Designing a small helical binder for ribosome-binding factor A

How can a small protein grip a surface where greasy side chains lie among charged ones? Nonpolar groups gain from being covered, while charged groups give up water at a cost and need partners in return. Bacterial ribosome-binding factor A poses this problem, offering helices and loops that mix both kinds to a 92-residue minibinder. The structures and binding effects described here, however reasonable, are computed rather than measured.

Target sequence: MSSKSADKHPYPRSARVNEILREVISDVIVRLEDLDDRLGLLTVTGVETTPDLRHATVFFDSLTPEAKAGLEDRRVQIQGQVNAQTKMKRTPKLDFRIDPAVRSGESVEEIIRRLHAEDEQN

Starting binder sequence: QYRMFKLGKQVIELVKEYRDKPEFLIAANRFLRPYQGLVWTYRKIKELEKKYKGQPEALKADPDYQRYKRRIERYDKRLTELFQDVQEVVNQ

The predicted pose of the binder on its target:
Amino acid sequence: MSSKSADKHPYPRSARVNEILREVISDVIVRLEDLDDRLGLLTVTGVETTPDLRHATVFFDSLTPEAKAGLEDRRVQIQGQVNAQTKMKRTPKLDFRIDPAVRSGESVEEIIRRLHAEDEQN
Amino acid sequence: QYRMFKLGKQVIELVKEYRDKPEFLIAANRFLRPYQGLVWTYRKIKELEKKYKGQPEALKADPDYQRYKRRIERYDKRLTELFQDVQEVVNQ
Repeated sequence: MSSKSADKHPYPRSARVNEILREVISDVIVRLEDLDDRLGLLTVTGVETTPDLRHATVFFDSLTPEAKAGLEDRRVQIQGQVNAQTKMKRTPKLDFRIDPAVRSGESVEEIIRRLHAEDEQN
Repeated sequence: QYRMFKLGKQVIELVKEYRDKPEFLIAANRFLRPYQGLVWTYRKIKELEKKYKGQPEALKADPDYQRYKRRIERYDKRLTELFQDVQEVVNQ
């Protein structure tokens, strides 16, 4: 296990895909928020892809039943826009879920870690 | 949005003192989750400002810029309310 993560791209291949998808999916959803009032204001907190890249779970800070229904109704549209904006050979099938880290003090520390990591990379 | 980043910094600092108080952690979580969205949206705005450096009219005409600006306003409202909840728990 290499320990040179501080100066290089320490992330596994799936972590880089996850960050690309989080960025692209967030852009797509922002545009849809203007078109579908059910979506409200959505924050994508993370994306997890399967190793074969056929499936991806998109996690949100909050997800009302109305917002979930709006995302589901637009799933194929969202997947198509993701495909258009990425170089992926195929777009993973998207599953929309609330971030499971809602109920614990660990979730606060994890969010802070994410915020600090983004500052260091930028 | 200097003010909202100040509030986010305050919530993060309060974790150091209140990390063992469950009511605080619930309120802080409710604030920090959408706060990530504000940070992301602000970065997108700065990227567009860099893209349109020296071209303020082109920047203002970009529909994504206008969408991100409206998004900032929505986050400001939502996070202001959530910050009040953090303050109430701390002041108990």

The binder meets the target mainly through its second and fourth helices. Every replacement is made in the binder, and each variant is compared with the incumbent, the best design so far.

Q: In the second helix, Gly37 grazes target Thr43, while Glu47 has no steady partner. What do G37A and E47D do together?

A: They are predicted to destabilize the complex. Ala37 rests against Thr43 and Asp47 remains unengaged, but binder contacts with target Leu41, Gly105 and Ile112 are lost. The helix may shift, though neither replacement can be singled out.

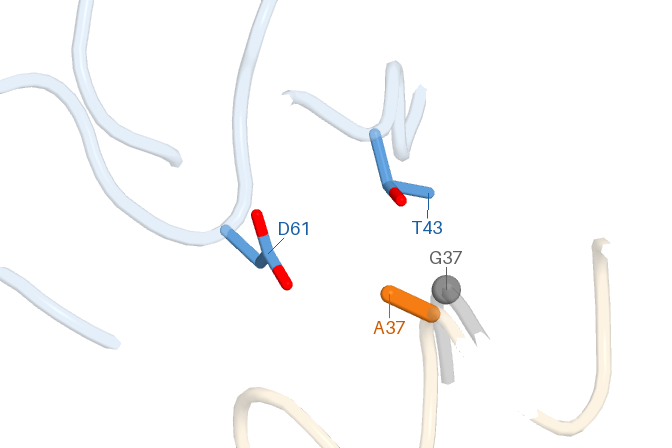
G37A near target Thr43 and Asp61, with the old side chain gray, the new one orange and target residues blue. Throughout, dashed lines are the polar contacts of just the one model drawn; the text counts only contacts that most of the models share.

Q: Lys44, in the second helix, forms salt bridges with target Glu23 and Asp27. Arg78, in the fourth, pairs with target Asp61, lies against Leu41 and hydrogen-bonds to its backbone. How does K44Y with R78M fare?

A: The pair is predicted to be strongly deleterious, and no reliable binding arrangement emerges. Removing positive charge opposite acidic residues is a plausible cause.

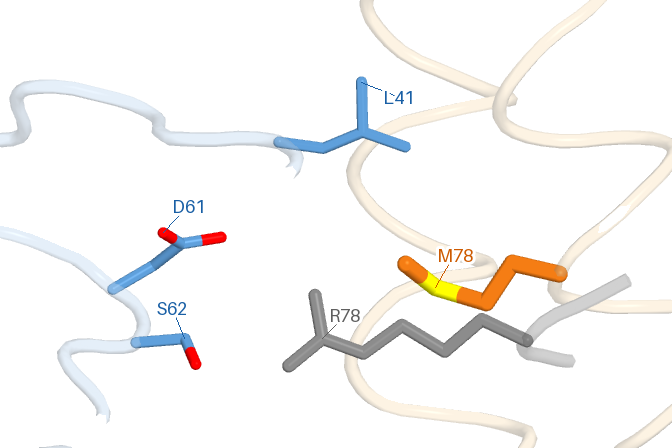
R78M with target Leu41, Asp61 and Ser62.

Q: Binder Asn29, in the second helix, hydrogen-bonds to target Ser107. Tyr68, in the fourth, bonds to target Asp27 and covers Val30. What follows from N29F and Y68I?

A: The modelled interface deteriorates. Phe29 lies against target Val102, Ser107, Val108 and Ile111, but Ile68 holds no steady contact. Losing the tyrosine's reach and hydroxyl may outweigh the new packing, or the phenylalanine may itself fit poorly.

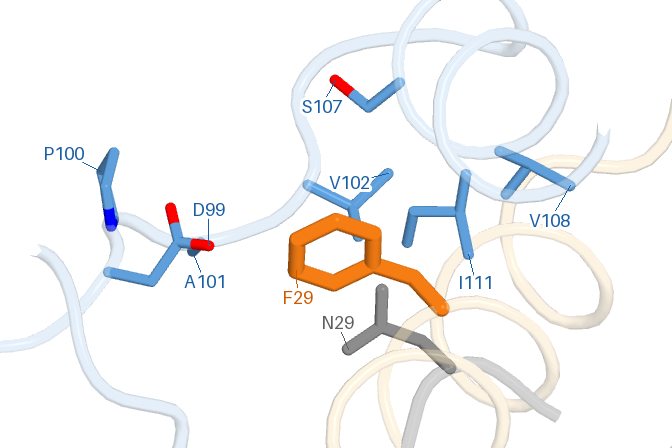
N29F among target residues including Val102, Ser107, Val108 and Ile111.

Q: In the fourth helix, Arg70 pairs with target Asp34, and Tyr75 touches target Leu41 and hydrogen-bonds to Thr43. What about R70E with Y75R?

A: Predicted affinity decreases sharply. Arg75 keeps the tyrosine's partners, but Glu70 finds none, and several other contacts disappear. Putting a negative charge near Asp34 is a likely liability, although Y75R may contribute.

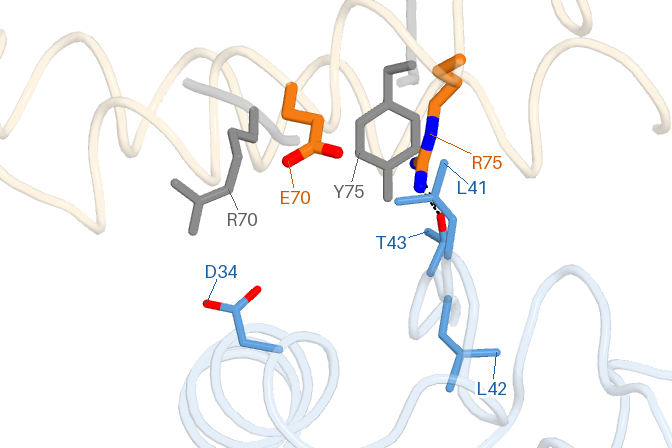
Y75R and R70E with target Asp34, Leu41, Leu42 and Thr43.

Q: What does R78I do alone, given the arginine's links to target Leu41 and Asp61?

A: It is predicted to be neutral, so the starting design remains the incumbent. Ile78 only brushes Leu41, while binder Asn29 gains backbone hydrogen bonds elsewhere. The arginine seems dispensable, which casts suspicion on K44Y in the earlier pair without clearing methionine at 78.

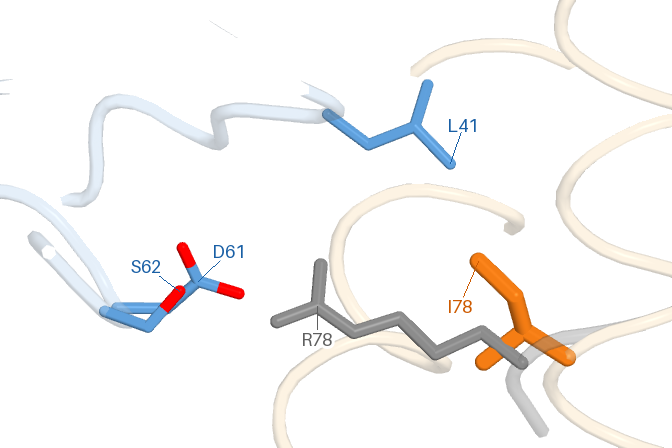
R78I beside target Leu41, Asp61 and Ser62.

Q: Arg71, in the fourth helix, lies against target Val30 and Leu41, pairs with Glu33 and hydrogen-bonds to the Leu42 backbone. Does R71K matter?

A: It is predicted to stabilize the complex, and this variant becomes the incumbent. Lys71 keeps the same partners, so the contacts do not explain the gain. Its smaller charged tip may simply fit more easily.

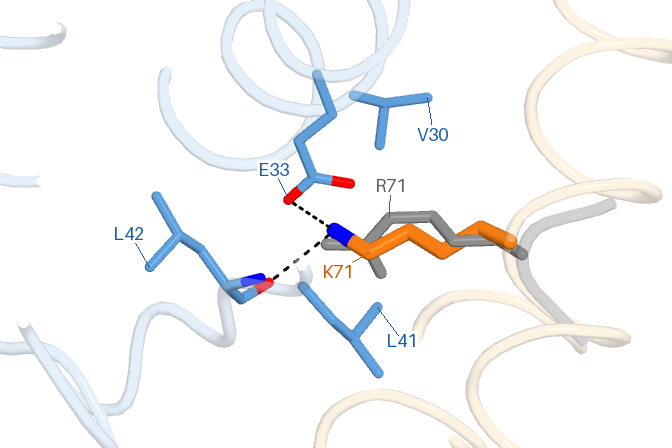
R71K with target Val30, Glu33, Leu41 and Leu42.

Q: Lys71 now touches nonpolar Val30 and Leu41 as well as Glu33 and the Leu42 backbone on the target. What happens with K71F?

A: The replacement is computed to be highly unfavorable, leaving the binder without a dependable placement. A rigid ring can supply neither the salt bridge nor the hydrogen bond, and this spot probably needs a polar tip on a flexible stem.

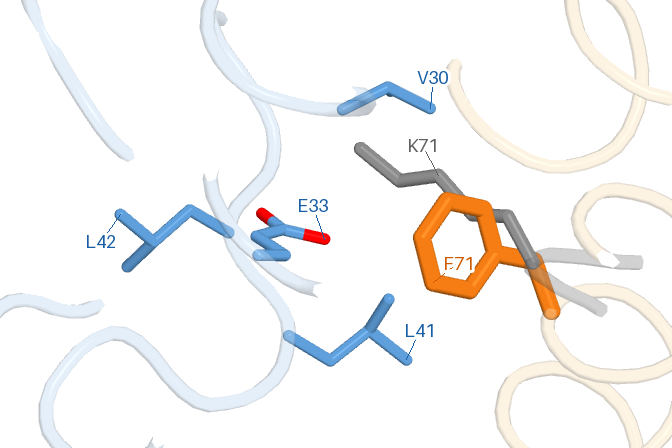
K71F with target Val30, Glu33, Leu41 and Leu42.

Q: Gln36, in the second helix, rests on target Ile111 and Leu115 and hydrogen-bonds to Arg114. How does Q36L compare?

A: The modelled interface improves, and Leu36 joins Lys71 in the incumbent. Leucine gives up the hydrogen bond but keeps both nonpolar neighbors, and binder residues 26, 29 and 33 gain contacts nearby. A hydrocarbon side chain presumably covers this greasy patch better than an amide that must shed water.

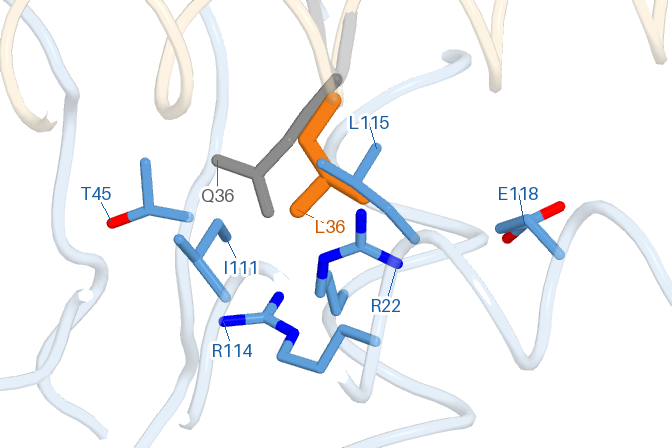
Q36L with target residues including Ile111, Arg114 and Leu115.

Q: Binder Lys71 and Arg74 both pair with target Glu33 and touch Leu41, and the lysine also reaches Val30 and the Leu42 backbone. What comes of K71M with R74Y?

A: The combination is predicted to destabilize the complex severely, with no trustworthy bound structure. Methionine is flexible like lysine but uncharged, so the loss of both salt bridges to Glu33 is a likely cause.

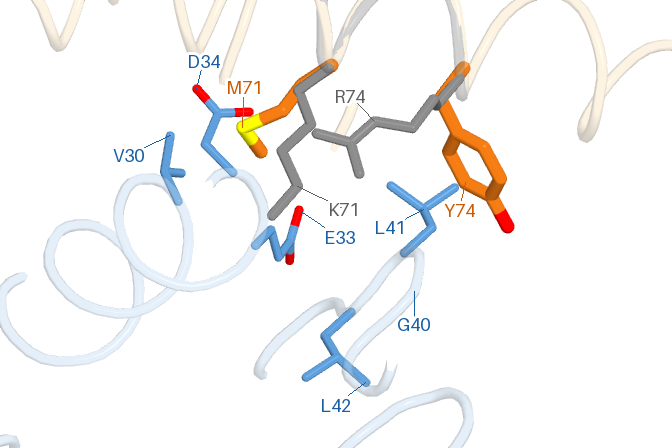
K71M and R74Y laid onto the earlier design's pose, near target Val30, Glu33, Asp34 and Leu41.

Q: Arg33, in the binder's second helix, touches target Thr45, Val102 and Ile111, pairs with Asp99, bonds to the Ser107 backbone and sits near the positive Arg114. What does R33A do?

A: Predicted affinity is essentially unchanged, and the incumbent stays. Ala33 nestles against target Asp61 and Val102, while binder Asn29 finds new hydrogen bonds. The arginine's attractions may be offset by its bulk and the repulsion from Arg114.

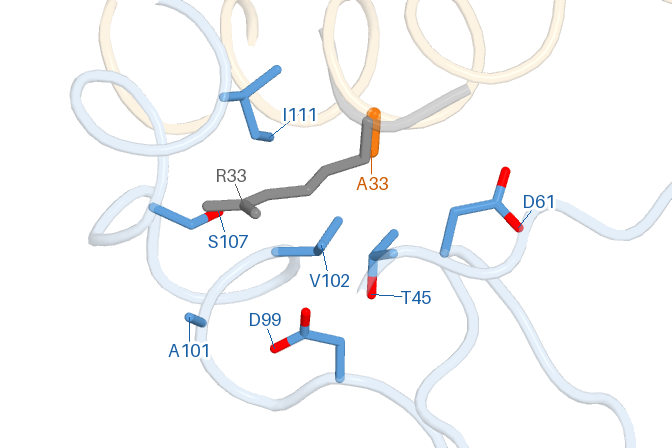
R33A with target residues including Asp61, Asp99, Val102 and Ile111.

Q: In the incumbent, Asn29 hydrogen-bonds to the backbone of target Ala101, Ser104 and Glu106 and touches Val108. What is the effect of N29A?

A: It is predicted to be deleterious. Ala29 only skims the target, and binder Arg33 rearranges, losing its links to Asp99 and Ser107. In this setting, the methyl group apparently gains too little packing to repay the lost bonds.

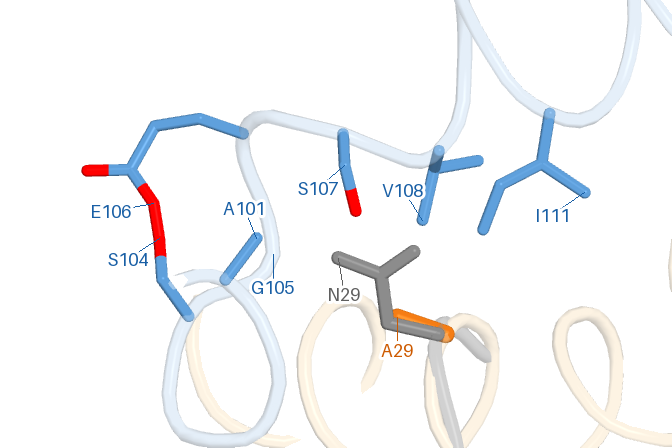
N29A with target residues including Ala101, Ser104, Glu106 and Val108.

Q: Val39, in the second helix, lies against target Leu115 and Glu118. How is V39T received?

A: The modelled interface is about as good as before, and valine stays. The similarly shaped Thr39 keeps Leu115 and hydrogen-bonds to Glu118, but binder Arg43 loses its salt bridge to that glutamate, perhaps making an even trade.

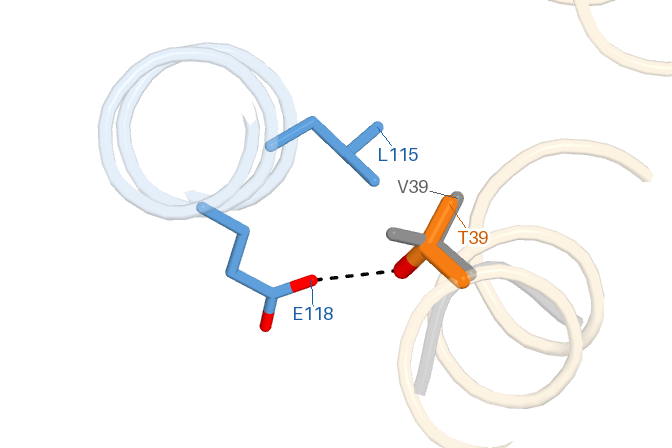
V39T with target Leu115 and Glu118.

Q: Binder Arg74 pairs with target Glu33 and leans on Leu41. What does R74M change?

A: The replacement is predicted to be neutral and is not kept. Met74 retains the Leu41 contact without the salt bridge. Charge at 74 thus seems optional while Lys71 is present, which suggests, without proving, that K71M drove the earlier loss.

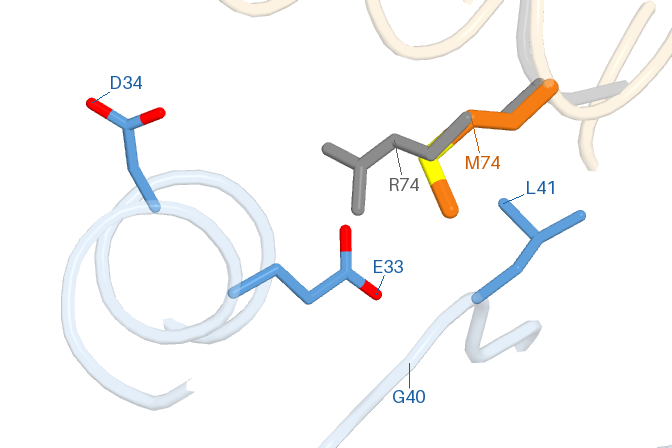
R74M near target Glu33, Asp34, Gly40 and Leu41.

Q: Binder Asn29 bonds to the target backbone around Ser104, and Arg33, a turn away, reaches target Asp99, Val102 and Ser107, among others. What if N29A and R33A are made together?

A: The pair is predicted to be beneficial, and both enter the incumbent. Ala29 now sits against target Val102 and Gly105, and Ala33 against Asp61 and Val102. Since neither helps alone, the effects are coupled. Perhaps removing the long arginine lets the surfaces settle so that Ala29 can pack.

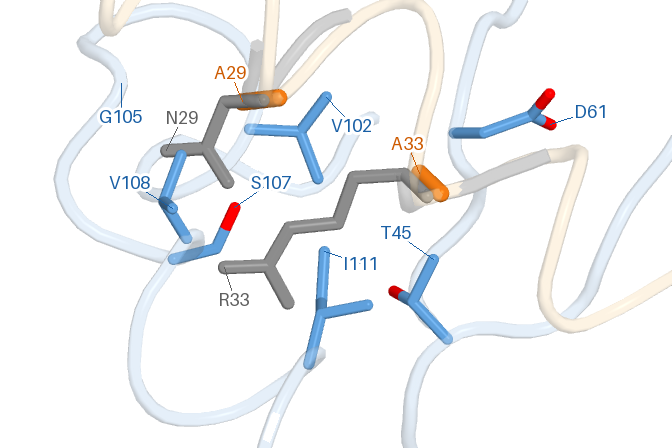
R33A and N29A with target residues including Asp61, Val102 and Gly105.

Q: Pro34, in the binder's second helix, touches target Asp61. What results from P34T?

A: Predicted affinity hardly moves, so proline stays. Thr34 hydrogen-bonds to Asp61, but the salt bridges from binder Lys44 to target Asp27 and from binder Arg74 to target Asp34 lapse, possibly canceling any gain.

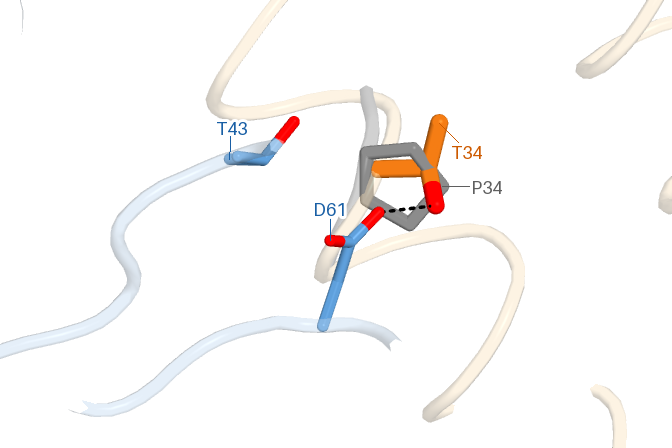
P34T with target Thr43 and Asp61.

Q: Ala28, in the second helix, grazes target Val108, and Asp64, in the fourth, pairs with target Arg31. How do A28T and D64N fare?

A: They are computed to be neither favorable nor unfavorable, and the incumbent stands. Thr28 makes fuller contact with Val108, while Asn64 scarcely reaches Arg31. The changes may offset each other, or both may matter little.

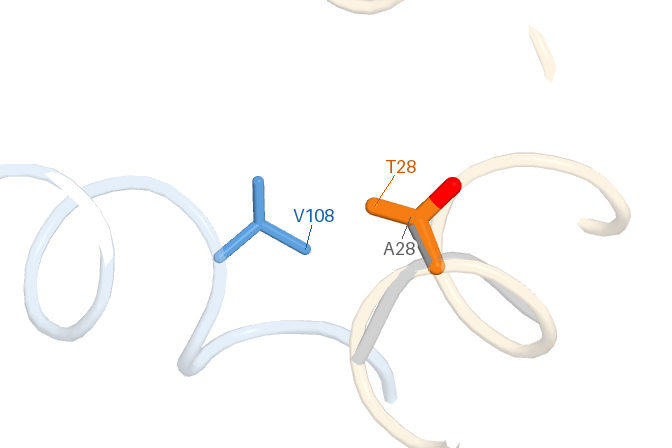
A28T beside target Val108.

The best design overall carries N29A, R33A, Q36L and R71K. Its interface is modelled with confidence, and it is predicted to bind far better than the starting design.

Final binder sequence: QYRMFKLGKQVIELVKEYRDKPEFLIAAARFLAPYLGLVWTYRKIKELEKKYKGQPEALKADPDYQRYKRKIERYDKRLTELFQDVQEVVNQ

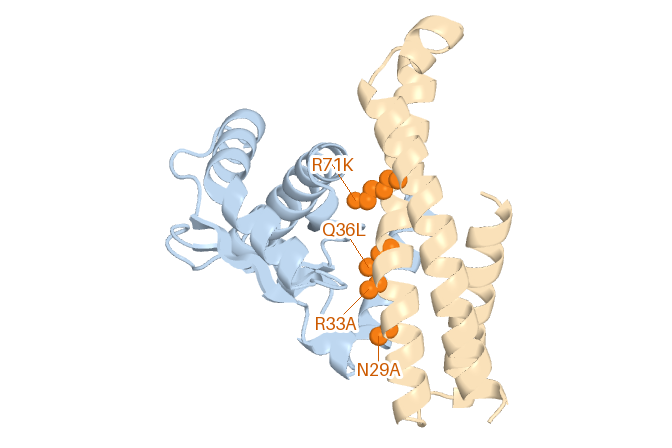
The whole final complex, with the target pale blue, the binder pale orange and side chains that differ from the start as orange spheres.

What does this target want? The predictions favor nonpolar cover for its Val108, Ile111, Ile112 and Leu115, supplied by binder Ile12, Val15, Leu25, Leu32, Tyr35, Val39 and a leucine at 36. Near target Val102 and Gly105, they favor alanines at 29 and 33 as a pair, and disfavor shrinking 29 while Arg33 remains.

On the target's acidic stretch, the predictions favor a flexible positive side chain at 71, preferably lysine, that reaches Glu33 and the Leu42 backbone. Binder Lys44, Tyr68, Arg70 and Tyr75 look worth keeping, though each is replaced only alongside another residue, and Trp40 and Arg43 hold their contacts with target Glu23 untested. Positions 34, 39, 74 and 78 tolerate the single replacements tried. The clearest things to avoid are an uncharged residue at 71 and, more tentatively, removing the charge at 44 or reversing it at 70.